User: The target is a DUF1918 domain-containing protein from Catellatospora, possibly just one domain of it. Where does this antibody Fv sit on it?

Target: MTAPRNEPLWFVADGSRVVLGSEVRLDDGPGVYGVVVGVDPGHGMPVVEVRTGPQAGQVRRLWPGRIPGLRAAA

Starting Fv: VH: EVQLVQSGAEVKKPGDSLKISCKGSGYNITDYYTGWVRQKPGKGLEWMGIIRLGLSVKRYSPSSLGQVSISVDKSISTAYLQWSSLKASDTAMYYCARSLDEGGYTVTGIPYEYWGQGTLVTVSS VL: QSVLTQPPSVSAAPGQKVTISCSGSNSNIEDNYVSWYQQLPETAPKLLIYEDDERPSGIPDRFSGSKSGTSATLGITGLQTGDEADYYCGTTGSNLLDLVFGTGTKVTVL

Structure prediction before any mutation:
């Protein structure tokens, strides 16, 4: 029997709250963003799918402190 | 109770289009990853791709990219696998599968807990 | 290409133990979760083991999983004729959401 997992919550570099499905800015370059698609079990890191830029389609483990902030309405 | 029920067997010719379905019940299809797996006659399992509508995730294996389309209609809890032009090499059993429960958070080596019964597709001239 | 290699077949008498290896790399087996699937003749696969060594409800404890370095192992003790099946390991592919299955192992009960 698999116990339910708690919904993940992270605080990223600018202090924003990030959850599963959050759109986040990435430090790859201007306008590059990704979406939080899951949790890496080892350290509980967000797993992010890159949505734009030359690295679009990559799925990465990222420390929350390396995520600049939410994509936001801009 | 979680169930995945797939559409029936298909006999097709090269060049035909085809869309097969996988209806999921007992859960909200947008909250889980749904994968497609094929098994050619006498061969092993081959992952084809994954979709999770709630996170706008749609990914394909290298061999499936550009060859087939995966989609979900959330209003009828149904995932689809679709070809615009079948080839004889598409002859296989096709399974849909749903990720392990609880929102499918763990994605590294994602396990598939529930499986459809399979749809046999035979493509011959 | 990243291939998860399994022995093509293993066999033993009823009541004995078999082990099935799944050989990969540090980028898949070592760093990521491994799952195992049983496929009985003419049926859909069934999840036996997830997260390296966890059993879903309804899977008896005579099925066990373990991992060391770049290799994962499925163990089946108390082998029964109903265990004759193909067994597949699975883990992450090139990207974390992608999956790769092993080459498959046929278990024969003598």
């Amino acid at each position: 029997m698999t116990a339910p997992r708690n919904e993940p919550l992270w605080f990223v570099a600018d202090g924003s709250r990030v959850v599963l499905g959050s759109e986040v800015r990435l430090d790859d370059g201007p306008g590059v963003y990704g979406v939080v698609v899951g949790v890496d079990p080892g350290h509980g890191m967000p797993v992010v799918e890159v949505r734009t830029g030359p690295q679009a389609g990559q799925v990465r483990r990222l420390w929350p402190g390396r995520i600049p902030g939410l994509r936001a309405a801009a | 109770e979680v169930q995945l029920v797939q559409s029936g067997a298909e006999v097709k010719k090269p060049g035909d289009s085809l869309k097969i379905s996988c209806k999921g019940s007992g859960y909200n299809i947008t909250d889980y990853y749904t994968g497609w797996v094929r098994q050619k006659p006498g061969k092993g399992l081959e992952w084809m791709g994954i979709i999770r509508l709630g996170l706008s995730v749609k990914r394909y294996s290298p061999s499936s990219l550009g060859q087939v389309s995966i989609s979900v209609d959330k209003s009828i809890s149904t995932a689809y696998l679709q070809w615009s032009s079948l080839k004889a090499s598409d002859t296989a059993m096709y399974y849909c599968a749903r990720s392990l429960d609880e929102g499918g958070y763990t994605v590294t080596g994602i396990p598939y807990e529930y499986w459809g019964q399979g749809t046999l597709v035979t493509v011959s001239s | 290409q990243s291939v998860l290699t399994q022995p093509p077949s293993v066999s033993a008498a009823p009541g004995q133990k078999v082990t099935i290896s799944c050989s990969g790399s540090n980028s898949n087996i070592e760093d990521n979760y491994v799952s195992w699937y049983q496929q009985l003749p003419e049926t859909a696969p069934k999840l036996l083991i997830y997260e390296d060594d966890e059993r879903p409800s309804g899977i008896p404890d005579r099925f066990s999983g373990s991992k060391s370095g770049t290799s994962a192992t499925l163990g089946i003790t108390g082998l029964q004729t109903g265990d004759e099946a193909d067994y597949y390991c699975g883990t992450t592919g090139s990207n974390l959401l992608d999956l790769v299955f092993g080459t498959g192992t046929k278990v024969t009960v003598l």

Expert: It covers strands carrying hydrophobic Val37, Val39, Val47 and Val59 and charged Asp40, Glu49, Arg51 and Arg61, plus loops near the N-terminus, Leu20 and Pro41. Every structure and outcome here reflects a computed prediction rather than a laboratory measurement.

Binder residues are marked heavy or light, and unmarked ones are the target's. Numbering is sequential along each chain.

User: What do heavy Ser56Asn, Glu102Arg and Tyr105Arg do together?

Expert: This variant is predicted to bind more weakly. In CDR-H2, heavy Asn56 keeps the backbone hydrogen bond to Arg51. In CDR-H3, heavy Glu102 rests against Pro4, while heavy Tyr105 contacts Arg5, Pro8, Leu20 and Val39 and pairs with the Val39 backbone. The arginines replacing them only graze the target. Lost packing is a likely cause, though no single change can be blamed. The starting design remains the parent, the design that the next change is made on.

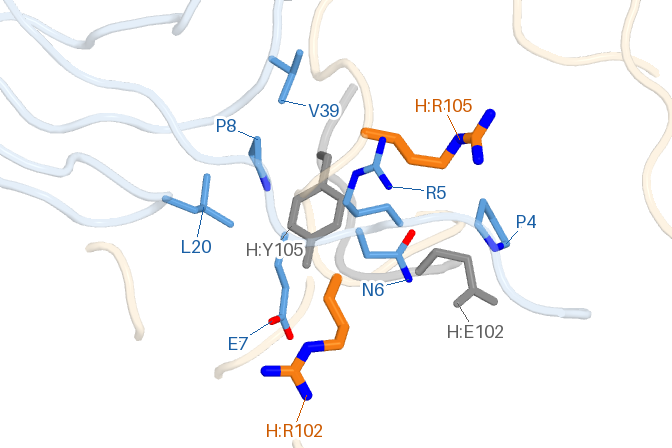
Heavy Tyr105Arg and Glu102Arg near Pro4, Arg5, Pro8 and Val39, with old side chains gray, new ones orange and target residues blue. Each close-up shows one of several predicted models, with close polar atoms joined by dashes; the text goes by what most predictions agree on, which may be fewer bonds.

User: What about heavy Leu100Ser in CDR-H3?

Expert: The modelled interaction gets stronger, and this becomes the parent. Neither side chain touches the target consistently, so the effect may come through loop shape. Heavy Thr108 gains a hydrogen bond to Asp40, light Tyr33 meets Gly42 and light Glu51 meets Pro41, while light Asn95 stops packing against Val59.

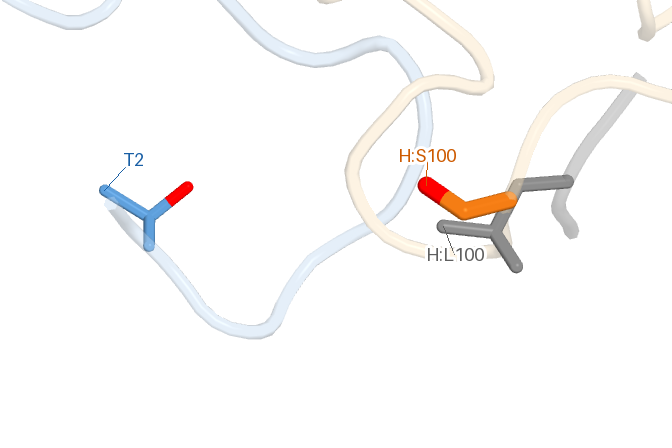
Heavy Leu100Ser, shown with target Thr2.

User: And heavy Tyr105Trp?

Expert: Predicted binding is about the same, so the parent stays. The tyrosine now packs only against Pro8. Tryptophan's larger ring also reaches Arg5, Glu7, Leu20 and Val39, and the backbone bond to Val39 survives. The recently gained light-chain contacts with Pro41 and Gly42 disappear, perhaps offsetting the extra coverage.

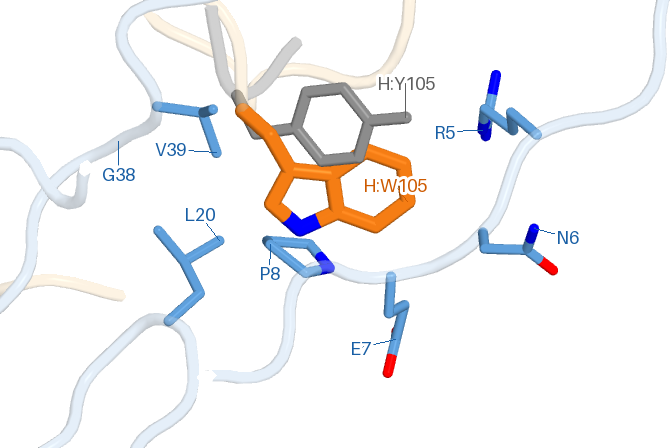
Heavy Tyr105Trp among target Arg5, Glu7, Pro8, Leu20 and Val39.

User: What happens next door, with heavy Thr106Gly?

Expert: The modelled strength hardly moves, and the change is dropped. Threonine leans on Pro41, whereas glycine just brushes Val39. Heavy Ser100 and Glu113 pick up contacts with Thr2, but heavy Thr108 lets go of Asp40 and light Tyr33 of Gly42. It looks like an even trade.

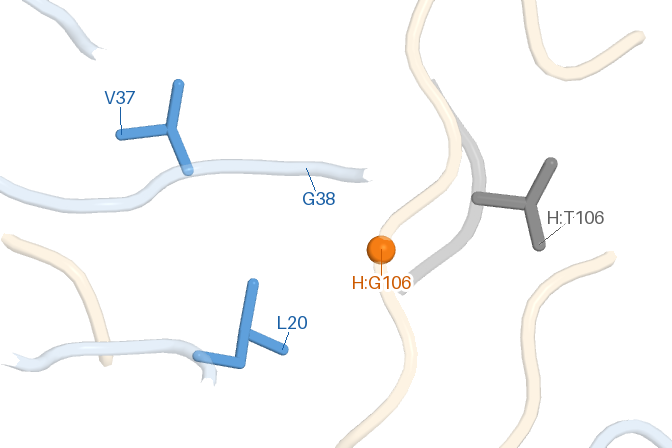
Heavy Thr106Gly near target Leu20, Val37 and Gly38, with the old binder laid onto the new pose.

User: Suppose heavy Tyr105Trp, Thr108Leu and Pro111Gly come together in CDR-H3?

Expert: The variant is predicted to bind more tightly, and all three carry forward. Heavy Leu108 exchanges threonine's contacts with Asp40 for packing against Val37, Gly38 and Val47, a nonpolar patch suited to leucine. Heavy Trp105 lies against Glu7 and Pro8 and gives up its position's backbone bond to Val39, which now pairs with heavy Thr106 and Leu108 instead.

Heavy position 111 has no lasting contact either way, but glycine may free the loop to settle differently. Tryptophan alone is neutral, so the gain seems to need at least one of the other changes.

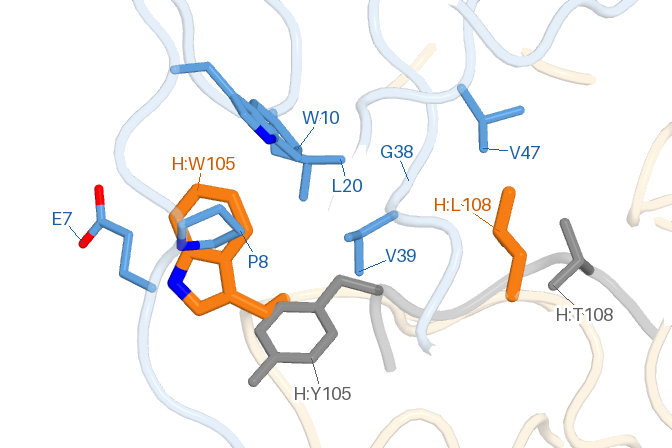
Heavy Tyr105Trp and Thr108Leu with target Glu7, Pro8, Gly38, Val39 and Val47.

User: How does heavy Val57Pro in CDR-H2 fare?

Expert: The modelled interaction gets much weaker. Valine sits against Val37, a hydrophobic match, while proline lies against Glu49. Some contacts appear, including a hydrogen bond from heavy Ser56 to Glu49, but CDR-H3 loses packing with Thr2 and Arg5 and a backbone bond to Val39. Proline's restricted backbone may shift how the Fv sits. The parent keeps valine.

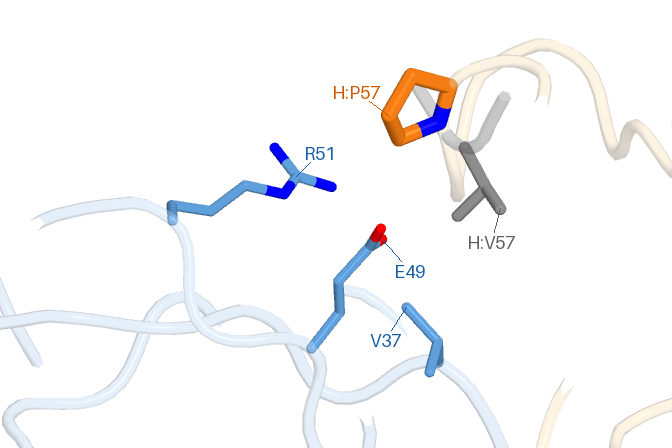
Heavy Val57Pro beside target Val37, Glu49 and Arg51.

User: What of heavy Leu55Gln, heavy Glu102Met and light Tyr33Glu combined?

Expert: Predicted binding is far weaker, and none is kept. In the parent, heavy Leu55 contacts Leu20, Val37 and Arg51, heavy Glu102 engages Thr2 through Pro4, and light Tyr33 covers Asp40 through Gly42. The variant cannot be placed reliably, so its contacts are unknown. Polar glutamine on a hydrophobic patch and glutamate near Asp40 are both plausible liabilities, but their effects are not separated.

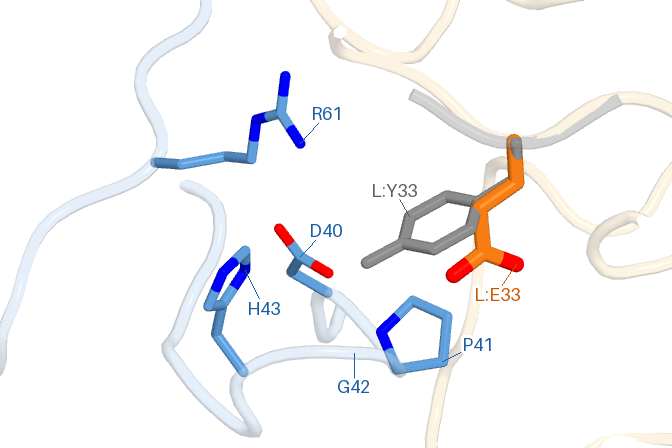
Light Tyr33Glu near target Asp40, Pro41 and Gly42, with the variant laid onto the parent's pose.

User: And light Tyr33Ser alone, in CDR-L1?

Expert: It is predicted to bind about as tightly as the parent, which stays. Tyrosine packs along Asp40 through Gly42 and hydrogen-bonds to both ends of that stretch, while serine scarcely reaches Pro41. Gains elsewhere may compensate: heavy Arg59 and light Asn95 engage Val59, and light Leu96 meets Val47.

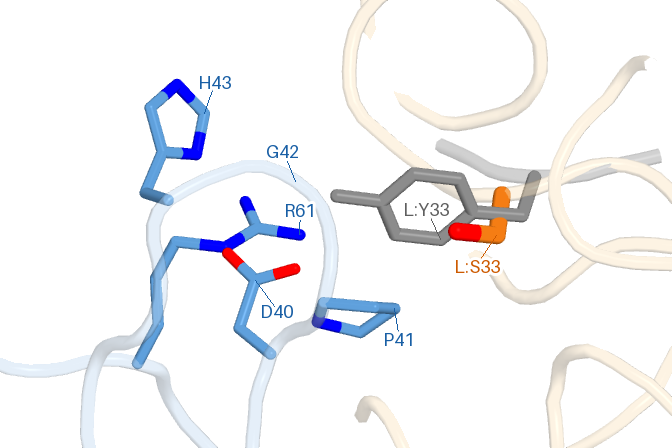
Light Tyr33Ser with target Asp40, Pro41 and Gly42.

User: What does light Leu96Gly do in CDR-L3?

Expert: It greatly weakens the modelled interaction and is discarded. Leucine rests against Asp40 and Arg61, but glycine, lacking a side chain, only skims Arg61. Light Leu97 gains Val37, yet CDR-H3 loses contacts with Thr2, Arg5 and Val39, suggesting that the leucine steadies the wider interface.

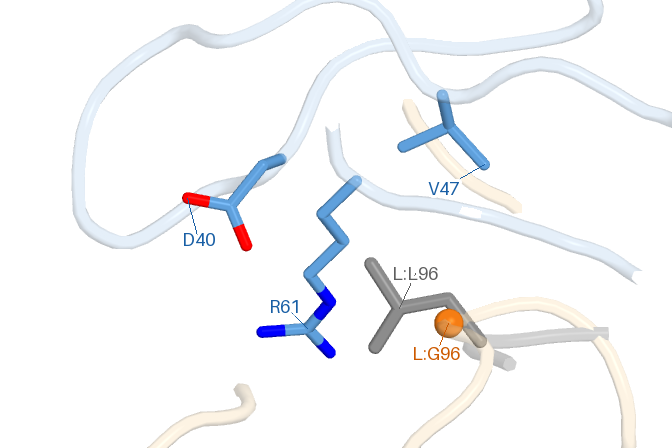
Light Leu96Gly near target Asp40, Val47 and Arg61.

User: How about heavy Leu108Val?

Expert: Expected binding is essentially unchanged, and leucine stays. The shorter valine still reaches Val47, but not Val37 or Gly38, and this position's backbone bond to Val39 goes. Other binder residues gain contacts with Val47 and Val59, which may make up the difference.

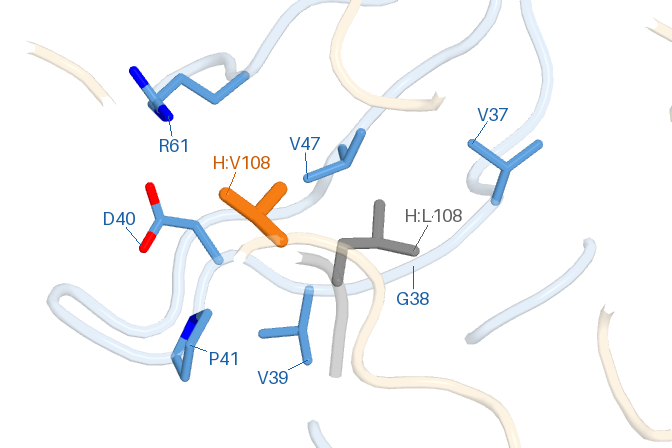
Heavy Leu108Val among target Val37, Gly38, Val39 and Val47.

User: And heavy Leu55Arg in CDR-H2?

Expert: This one is predicted to bind far more weakly and is set aside. Leucine nestles against Leu20 and Val37 while its backbone bonds to Arg51. With arginine, no dependable arrangement of the complex emerges. A long, charged side chain probably suits that nonpolar spot poorly.

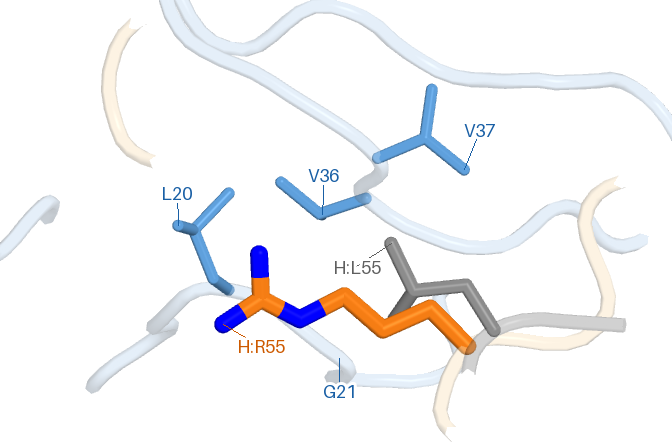
Heavy Leu55Arg beside target Leu20, Gly21, Val36 and Val37.

User: What does heavy Thr106Gly do on the current parent?

Expert: Here the modelled interaction gets stronger, making this the parent. Glycine loses threonine's packing against Gly38 but keeps the backbone bond to Val39. Heavy Ser56 regains its bond to Arg51, heavy Arg59 meets Val59 and heavy Leu108 meets Asp40, while the light chain sheds some contacts with Met1 and Gly42.

The same change is neutral on the earlier parent. Glycine's flexibility may pay only once the remodelled loop pairs this position with the target strand.

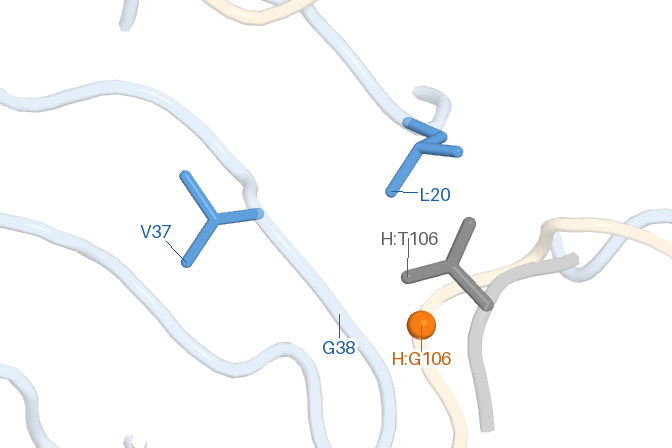
Heavy Thr106Gly with target Leu20, Val37 and Gly38.

User: What about light Tyr33His?

Expert: Predicted binding becomes much weaker, so tyrosine stays. Histidine still touches Pro41 but loses the packing against Asp40 and the hydrogen bonds to Asp40 and the Gly42 backbone. Heavy-chain packing with Val39, Asp40 and Val59 also slips. Serine loses those bonds without penalty on the previous parent, so they alone do not explain this result.

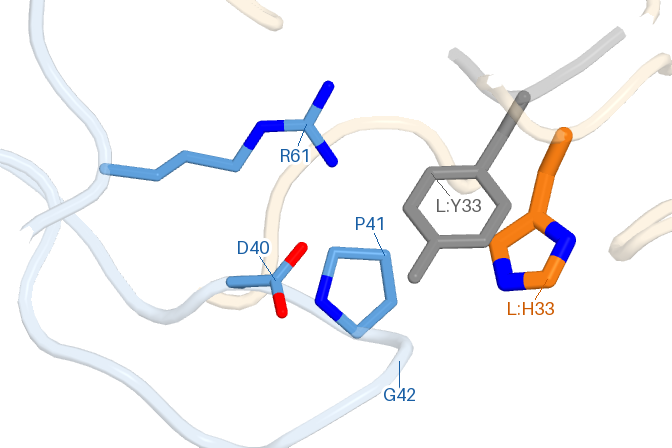
Light Tyr33His near target Asp40, Pro41 and Gly42.

User: And light Leu96Ile?

Expert: The variant is predicted to bind much more weakly and is not kept. In this parent, leucine fits against Val47, Val59, Arg60 and Arg61 and pairs with the Val59 backbone. Isoleucine retains only Val47 and Arg61. It is similarly hydrophobic but branches nearer the backbone, so shape appears to matter.

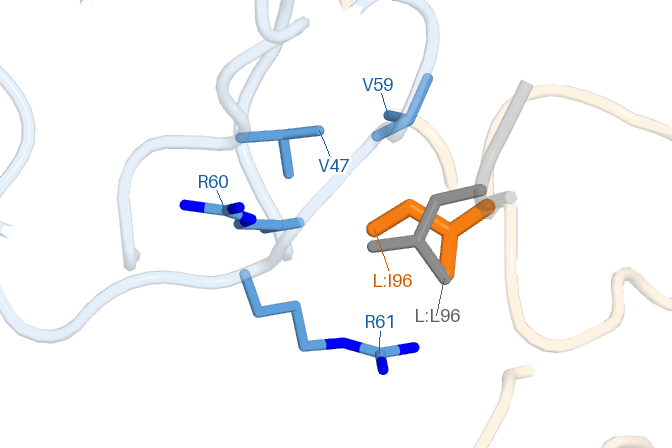
Light Leu96Ile among target Val47, Val59, Arg60 and Arg61.

User: How does light Leu96Asp compare with the parent?

Expert: Its modelled interaction is far weaker, and leucine remains. Aspartate keeps Val47 and forms a salt bridge with Arg61, but loses Val59 and Arg60 and brings its negative charge close to Asp40. Repulsion and lost packing probably outweigh the bridge.

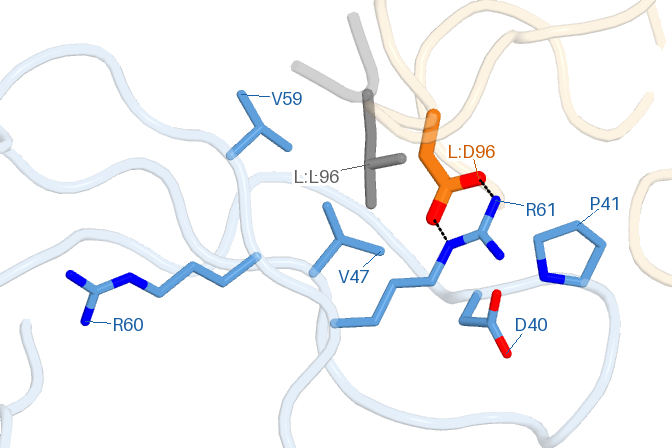
Light Leu96Asp with target Asp40, Val47, Val59 and Arg61.

User: What follows from heavy Arg52Ile in CDR-H2?

Expert: Expected binding weakens sharply, so the parent stands. Arginine only grazes Leu20, and isoleucine has no persistent contact, so direct contacts explain little. Heavy Trp105 loses Asn6 and Pro8, hinting that the arginine helps position CDR-H3.

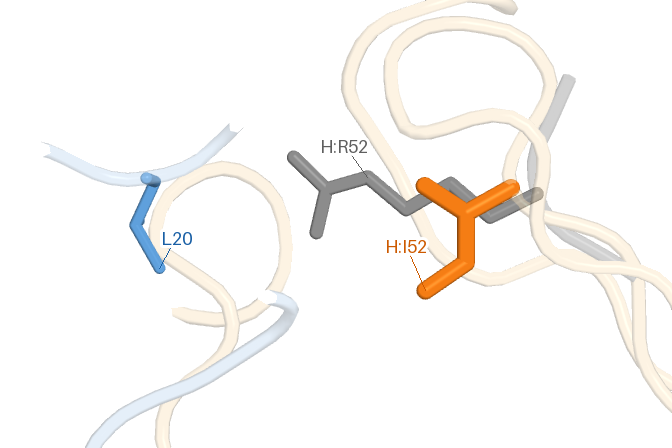
Heavy Arg52Ile, shown with target Leu20.

User: And heavy Ser56Trp?

Expert: It is predicted to bind far more weakly, and serine is retained. Serine's backbone bond to Arg51 gives way to glancing contacts with Glu49 and Arg51, and light Asp31 loses its bond to Arg61. Asparagine preserves the Arg51 bond in the first variant, so tryptophan's bulk may be the trouble.

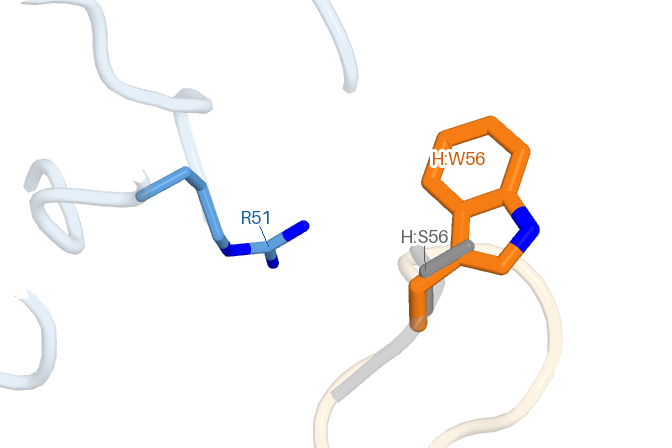
Heavy Ser56Trp beside target Arg51.

User: What does heavy Leu55Tyr do?

Expert: The modelled interaction gets much weaker, leaving the parent in place. Tyrosine keeps leucine's contacts with Leu20, Val37 and Arg51 and adds Gly21, so local contacts do not account for it. The ring may nudge the binder: heavy Trp105 trades Asn6 and Glu7 for Val39, and heavy Arg59 leaves Val59.

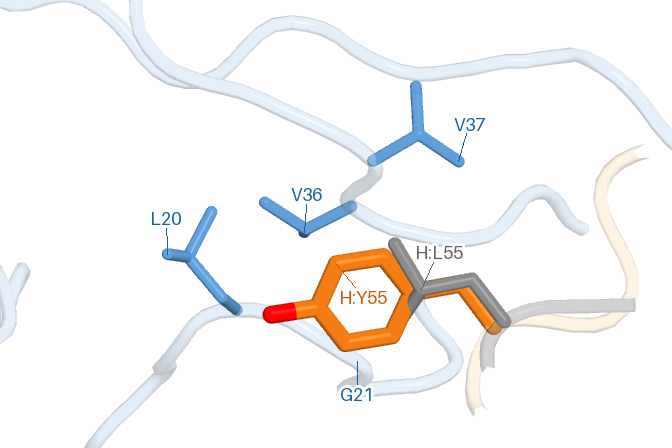
Heavy Leu55Tyr near target Leu20, Gly21 and Val37.

User: Which design comes out best overall?

Expert: The one carrying heavy Leu100Ser, Tyr105Trp, Thr106Gly, Thr108Leu and Pro111Gly, all in CDR-H3. It is predicted to bind far more tightly than the starting Fv, with a confidently modelled interface.

Final Fv: VH: EVQLVQSGAEVKKPGDSLKISCKGSGYNITDYYTGWVRQKPGKGLEWMGIIRLGLSVKRYSPSSLGQVSISVDKSISTAYLQWSSLKASDTAMYYCARSSDEGGWGVLGIGYEYWGQGTLVTVSS VL: QSVLTQPPSVSAAPGQKVTISCSGSNSNIEDNYVSWYQQLPETAPKLLIYEDDERPSGIPDRFSGSKSGTSATLGITGLQTGDEADYYCGTTGSNLLDLVFGTGTKVTVL

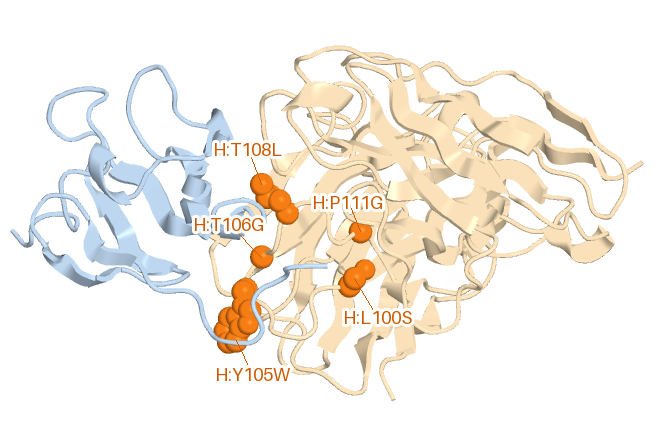
The whole final complex, with the target pale blue, the binder pale orange and side chains that differ from the start as orange spheres.

User: So what does this target want from a binder?

Expert: The predictions favor a CDR-H3 that pairs its backbone with Val39, through heavy Gly106 and Leu108. Heavy Trp105 covers Asn6 through Pro8, and heavy position 108 puts leucine, or about equally valine, against Val47. Small residues at heavy 100 and perhaps 111 seem to help indirectly.

They also favor closely fitted aliphatic side chains: heavy Leu55 against Leu20 and Val37, heavy Val57 against Val37, and light Leu96 between Val47 and the Val59 to Arg61 strand. Around these, the favored design keeps heavy Arg52, a small heavy Ser56 by Arg51, heavy Arg59 bridging to Glu49, and light Tyr33 over Asp40 and Pro41, though serine is tolerated there on an earlier parent.

They disfavor arginine or tyrosine at heavy 55, isoleucine at heavy 52, bulk at heavy 56, proline at heavy 57 and histidine at light 33. At light 96, removing the side chain, adding a negative charge or merely moving the branch greatly weakens predicted binding.